How can one protein grip a surface where charged and greasy side chains lie side by side? Covering hydrophobic groups is favorable, but burying a charge without a partner is costly. The Ferroglobus UPF0235 protein Ferp_1433 poses this problem across a patch of strands, loops and helix.

Target sequence: MGDWLEEVEEGVIITVHVTPSSKKNEIAGYDPWKKALSVKVKAPPVEGKANRELEKFLKEYFGKNVKLVSGEKSRVKKVLIVGCSREEVEKHVG

The starting binder, a nanobody: EVQLQASGGGFVQPGGSLRLSCAASGATDDVIIYGWFRQAPGKEREFVSAIVKSYPDSHYYADSVKGRFTISRDNSKNTVYLQMNSLRAEDTATYYCAWLALLPSGSTYRYWGQGTQVTVSS

In silico complex, binder last:
Amino acid sequence: MGDWLEEVEEGVIITVHVTPSSKKNEIAGYDPWKKALSVKVKAPPVEGKANRELEKFLKEYFGKNVKLVSGEKSRVKKVLIVGCSREEVEKHVG
Amino acid sequence: EVQLQASGGGFVQPGGSLRLSCAASGATDDVIIYGWFRQAPGKEREFVSAIVKSYPDSHYYADSVKGRFTISRDNSKNTVYLQMNSLRAEDTATYYCAWLALLPSGSTYRYWGQGTQVTVSS
Repeated sequence: MGDWLEEVEEGVIITVHVTPSSKKNEIAGYDPWKKALSVKVKAPPVEGKANRELEKFLKEYFGKNVKLVSGEKSRVKKVLIVGCSREEVEKHVG
Repeated sequence: EVQLQASGGGFVQPGGSLRLSCAASGATDDVIIYGWFRQAPGKEREFVSAIVKSYPDSHYYADSVKGRFTISRDNSKNTVYLQMNSLRAEDTATYYCAWLALLPSGSTYRYWGQGTQVTVSS
């Protein structure tokens, strides 16, 4: 539902759970147990690499600037999608 | 409790420059985004610029100010700046600094400063 998104003045903050060292970058769907969007990234869980790959992938996916705002060292992260509405984000994820 | 103080507003001619400052008192450990907003009389408040705290090189601007305004931050002073160059009449507004915090619950809360008036007129 909407518990993984929060609309703010700068855009939308989403909660993601990141699985690093995957074969490809992909949105694996909403995880109701974690209340987060499951995201796989191909970068290893070495500090900074997975985070940069996540931001790069989500920028490509949403077509908007994306930046990590919390959870630098956690698999559960919050990212800002700049200048985006809740509706736009929800349409991409279904 | 965080208290924000914006300053540096004033009267300036078109094409001129001003630098706004936003200083914080209190604990700011939970802040994740530093922001500037503005509101002209009779208009809705609009986003101007932001920095993500964890990525100080991640600067965002509204299209209307891009290339003319620069946001920056001095972490040692707990202060955020907005350098406004090539000012135009349409930049006339009350400018607010507003910082977004992430609460332990996972929700956000925005601290708002007092506004500072910027007037661009010949």

Residues are numbered sequentially along each chain, without an antibody numbering scheme. Every mutation is made in the template, the best nanobody so far. All structures and binding outcomes are computational estimates, and none has been measured.

## Position 32

Q: In CDR1, Ile32 rests against target Val69. What happens on changing isoleucine 32 to tryptophan?

A: The modelled interaction gets much weaker, and no reliable binding arrangement emerges. The indole ring is probably too bulky here.

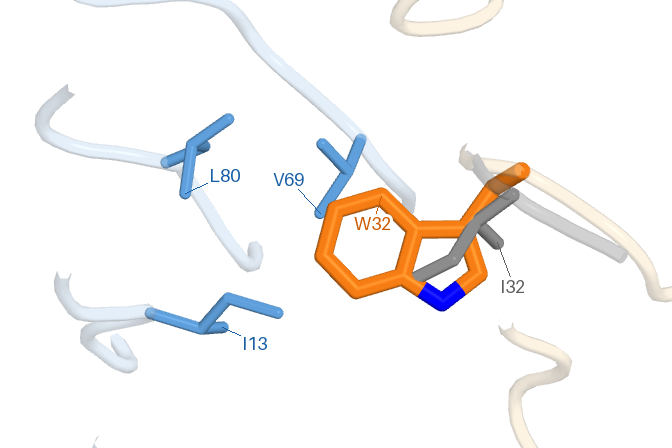
Isoleucine 32 to tryptophan overlaid on the template's pose, with the old side chain gray, the new orange, and target Ile13, Val69 and Leu80 blue. Here and below, any dashes link polar atoms that lie close in one sampled model; the text goes by what most predictions agree on, which may be fewer bonds.

## Position 102

Q: Leu102 in CDR3 lies against target Lys78. What about leucine 102 to proline?

A: Affinity is expected to fall sharply. The complex cannot be placed with confidence, perhaps because proline constrains the loop and offers less reach.

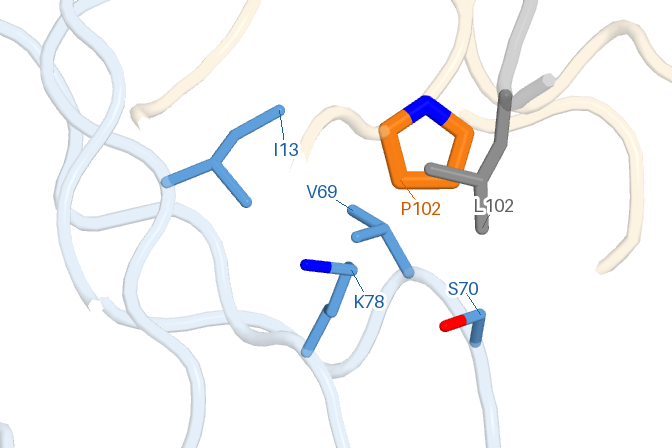
Leucine 102 to proline overlaid on the template's pose, near target Val69, Ser70 and Lys78.

## Position 110

Q: CDR3's Arg110 touches target Glu9 and forms a salt bridge with Glu10. What does arginine 110 to isoleucine do?

A: It greatly weakens the modelled interaction, leaving the docking uncertain. This acidic loop likely needs a positive partner.

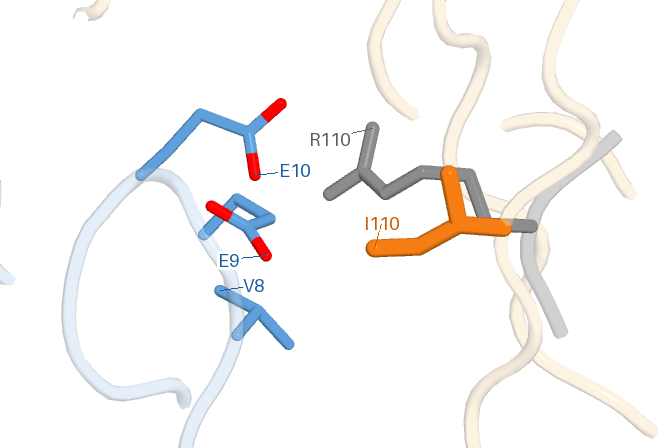
Arginine 110 to isoleucine, with target Val8, Glu9 and Glu10.

## Position 52

Q: Val52 in CDR2 meets target Val69. How does valine 52 to isoleucine fare?

A: Predicted affinity is about unchanged, so valine stays. Isoleucine also reaches target Lys67 and Leu80, and binder Tyr55 gains a hydrogen bond to target Glu55, yet these bring no clear benefit.

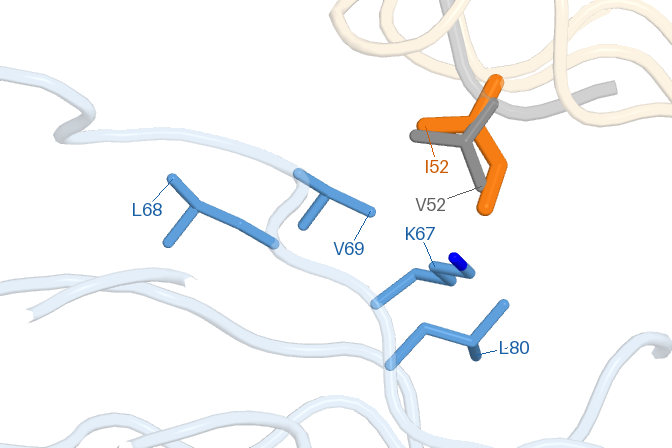
Valine 52 to isoleucine, with target Lys67, Val69 and Leu80.

## Position 55

Q: CDR2's Tyr55 leans on target Leu68. What follows from tyrosine 55 to leucine?

A: The modelled interaction gets stronger, and this mutant becomes the template. Leucine makes no consistent target contact at this stage, so the contacts do not explain the gain.

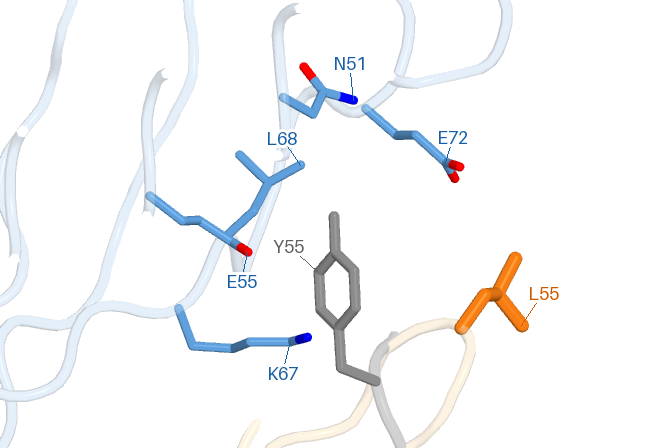
Tyrosine 55 to leucine, with target Asn51, Glu55, Leu68 and Glu72.

## Position 50

Q: Ala50 in CDR2 only grazes target Glu10. What comes of alanine 50 to arginine?

A: A large loss of affinity is expected, with no dependable bound structure. Although the charges are complementary, there is probably no room for arginine.

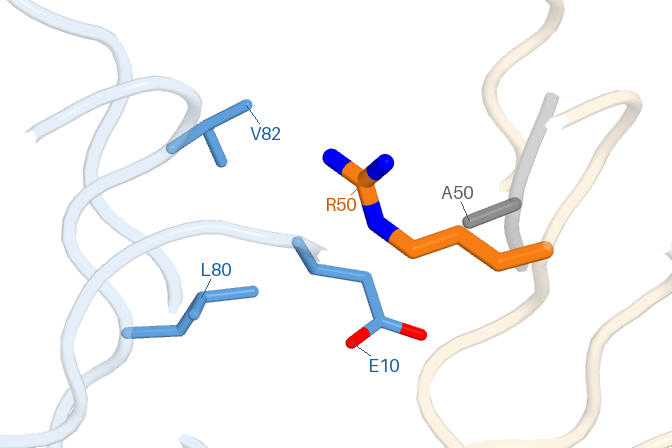
Alanine 50 to arginine, with target Glu10, Leu80 and Val82.

## Position 54

Q: CDR2's Ser54 brushes target Lys67. What about serine 54 to asparagine?

A: The modelled interaction gets weaker. Asparagine lies against target Lys67 and hydrogen-bonds to the Leu68 backbone, but accommodating its larger side chain may cost more than these contacts return.

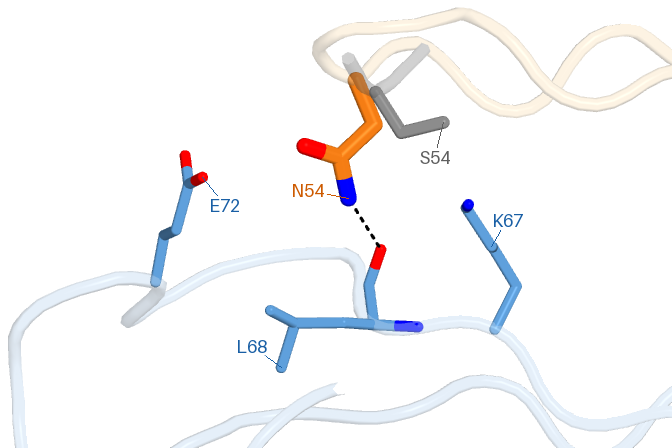
Serine 54 to asparagine, with target Lys67, Leu68 and Glu72.

## Position 35

Q: Gly35 in CDR1 has only faint contact with target Glu10. How does glycine 35 to lysine do?

A: This is expected to reduce affinity severely. The binding mode becomes uncertain, suggesting that a long side chain crowds the space glycine leaves open.

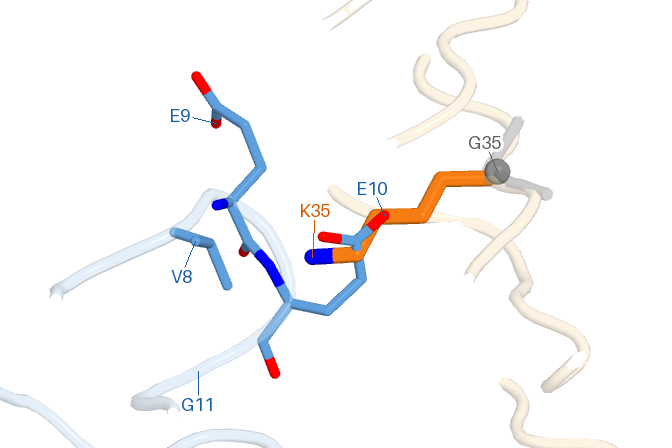
Glycine 35 to lysine overlaid on the template's pose, near target Val8, Glu9 and Glu10.

## Position 58

Q: CDR2's Ser58 touches target Lys67 and hydrogen-bonds to it. What does serine 58 to leucine bring?

A: It is expected to enhance affinity, and Leu58 joins the template. Leucine covers target Asn65, Lys67 and Val82, while binder Val52 gains target Leu80 and binder Tyr60 loses target Asn65. Burying valine and the hydrocarbon stem of lysine plausibly outweighs the lost hydrogen bond.

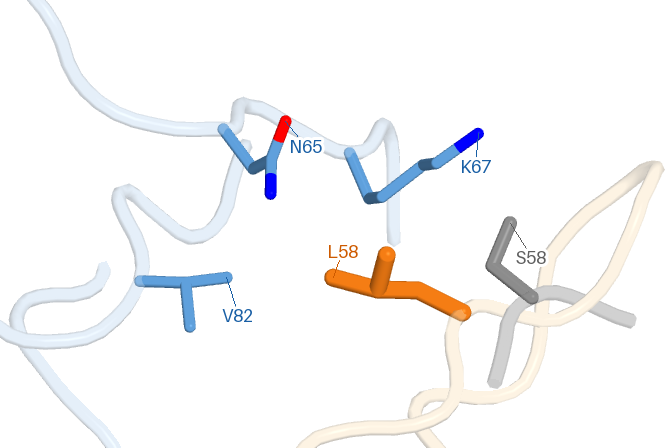
Serine 58 to leucine, with target Asn65, Lys67 and Val82.

## Position 56

Q: Pro56 in CDR2 scarcely reaches target Lys67. What happens with proline 56 to aspartate?

A: The modelled interaction strengthens, so Asp56 is carried forward. It forms a salt bridge with target Arg52 and, through its backbone, a hydrogen bond to Lys67. Binder Ser54 now bonds to target Glu55, and binder Leu55 meets target Asn51 and Arg52. Seating CDR2 against the helix seems to outweigh two losses: binder Arg45's salt bridge with target Glu9, and binder Leu58's contact with target Asn65.

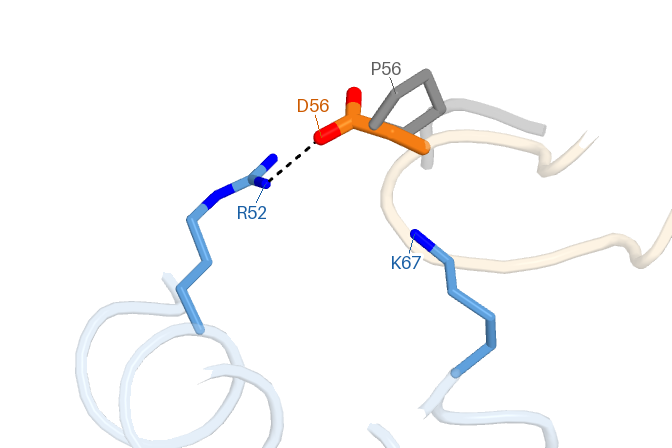
Proline 56 to aspartate, with target Arg52 and Lys67.

## Position 54 revisited

Q: Ser54 now touches target Lys67 and hydrogen-bonds to Glu55 and the Leu68 backbone. What about serine 54 to arginine?

A: Predicted affinity drops steeply. Arginine keeps the backbone bond and rests on target Leu68, but the Glu55 bond disappears. Binder Leu55 loses target Asn51, Arg52 and Leu68, suggesting that the added bulk displaces the loop.

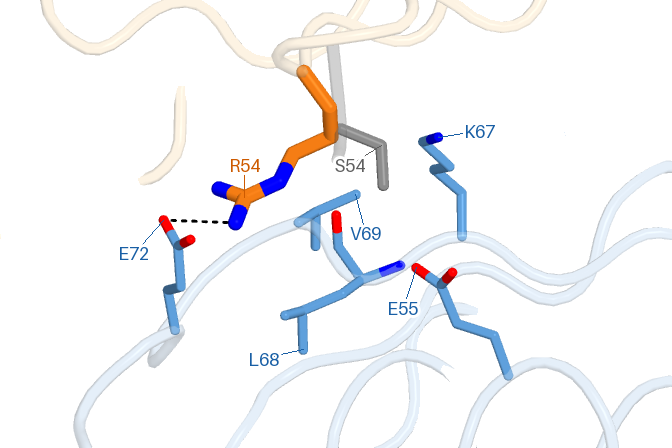
Serine 54 to arginine, with target Glu55, Lys67, Leu68 and Glu72.

## An acid at position 54

Q: From the same serine, bonded to target Glu55 and Leu68, what does serine 54 to aspartate do?

A: The modelled interaction becomes far weaker. Aspartate forms a salt bridge with target Lys67 but sits near the like-charged Glu55, and binder Leu55 loses the same partners as before. Repulsion probably compounds the problem of size.

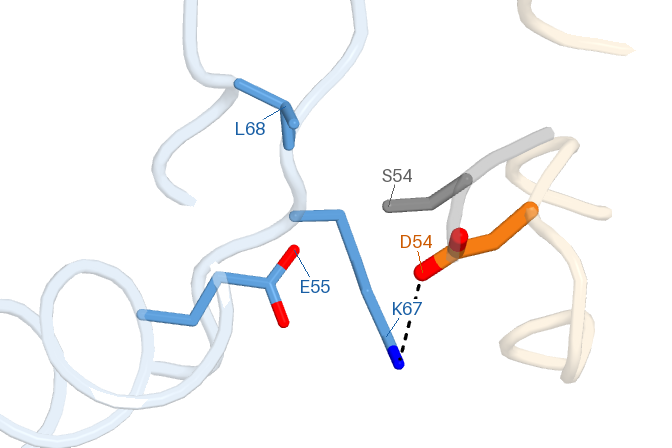
Serine 54 to aspartate, with target Glu55, Lys67 and Leu68.

## An isomer at position 58

Q: Leu58 lies across target Lys67 and Val82. How does leucine 58 to isoleucine compare?

A: It is expected to reduce affinity greatly. Isoleucine touches only target Asn65, binder Leu55 loses target Glu72, and binder Asp56 loses its backbone bond to target Lys67. Branching nearer the backbone apparently spoils the fit.

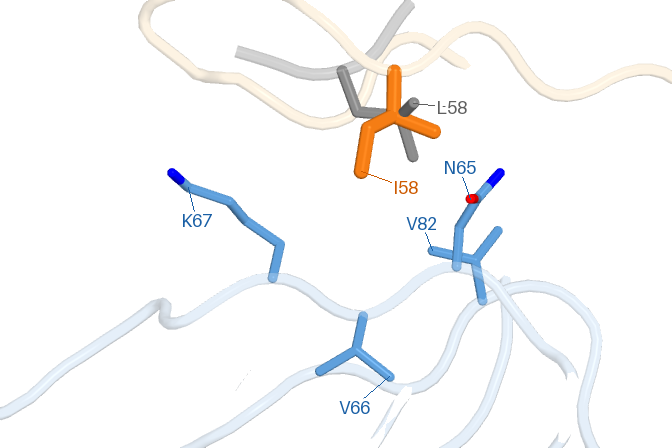
Leucine 58 to isoleucine, with target Asn65, Lys67 and Val82.

## Position 56 revisited

Q: Asp56 pairs with target Arg52, and its backbone bonds to Lys67. What follows from aspartate 56 to tryptophan?

A: The modelled interaction weakens. The backbone bond survives, but the salt bridge goes, along with binder Leu55's contact with target Arg52. The negative charge therefore appears to matter.

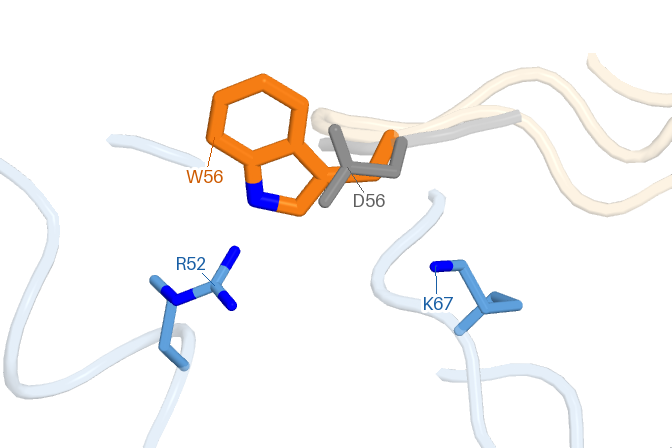
Aspartate 56 to tryptophan, with target Arg52 and Lys67.

## Serine at position 58

Q: With Leu58 against target Lys67 and Val82, what about the reversal, leucine 58 to serine?

A: Expected affinity is much lower. Serine's hydrogen bond to target Lys67 returns, as does binder Arg45's salt bridge with target Glu9. However, serine misses target Val82, and binder Asp56 loses its backbone bond. Leucine likely both covers the patch and positions the loop.

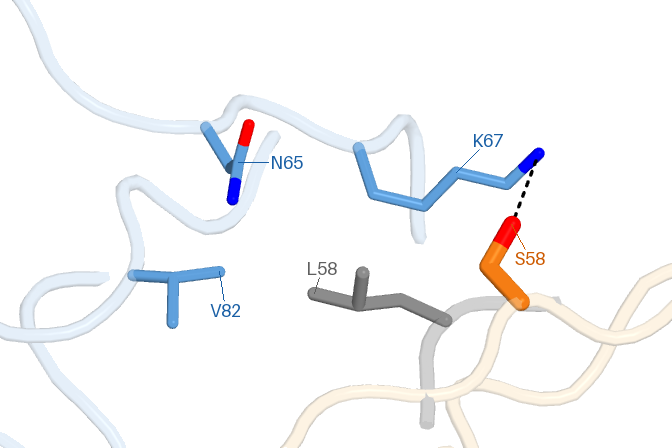
Leucine 58 to serine, with target Asn65, Lys67 and Val82.

## Position 102 revisited

Q: Leu102 still contacts target Lys78. What comes of leucine 102 to isoleucine?

A: The modelled interaction holds roughly steady, and leucine is retained. Isoleucine makes the same contact, so either branching pattern seems acceptable here.

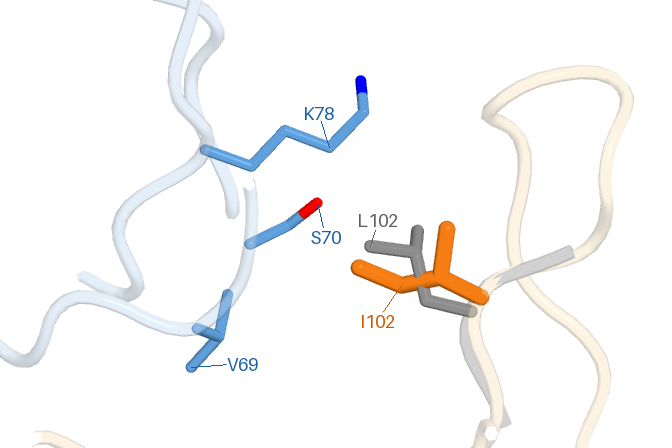
Leucine 102 to isoleucine, with target Val69, Ser70 and Lys78.

## What this target wants

The best design combines tyrosine 55 to leucine, proline 56 to aspartate and serine 58 to leucine. Its interface is confidently modelled, and its predicted binding is far stronger than the starting nanobody's.

Final sequence: EVQLQASGGGFVQPGGSLRLSCAASGATDDVIIYGWFRQAPGKEREFVSAIVKSLDDLHYYADSVKGRFTISRDNSKNTVYLQMNSLRAEDTATYYCAWLALLPSGSTYRYWGQGTQVTVSS

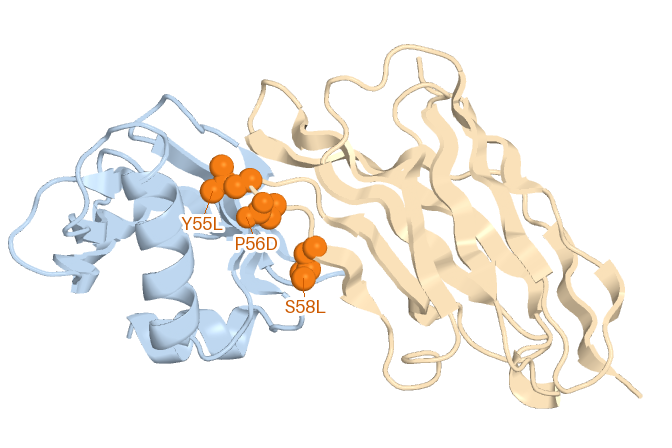
The final complex, with the target pale blue, the binder pale orange and side chains that differ from the start as orange spheres.

In CDR2, the predictions favor a small serine at 54, bonded to target Glu55 and Leu68, and leucine at 55, which ends up against target Asn51, Arg52, Leu68 and Glu72. They also favor aspartate at 56 facing target Arg52, and specifically leucine at 58 over target Lys67 and Val82.

Elsewhere, they favor keeping Ile32 on target Val69 and Arg110 paired with target Glu10. Valine or isoleucine suits position 52, and leucine or isoleucine suits 102. Binder Ile33, Phe37, Phe47, Tyr60, Leu100 and Thr108 also make contacts, but remain untested.

The predictions argue against bulk at binder positions 32, 35, 50 and 54, proline at 102, and removing the charges at 56 and 110. A nearby opposite charge appears to help only when the side chain also fits.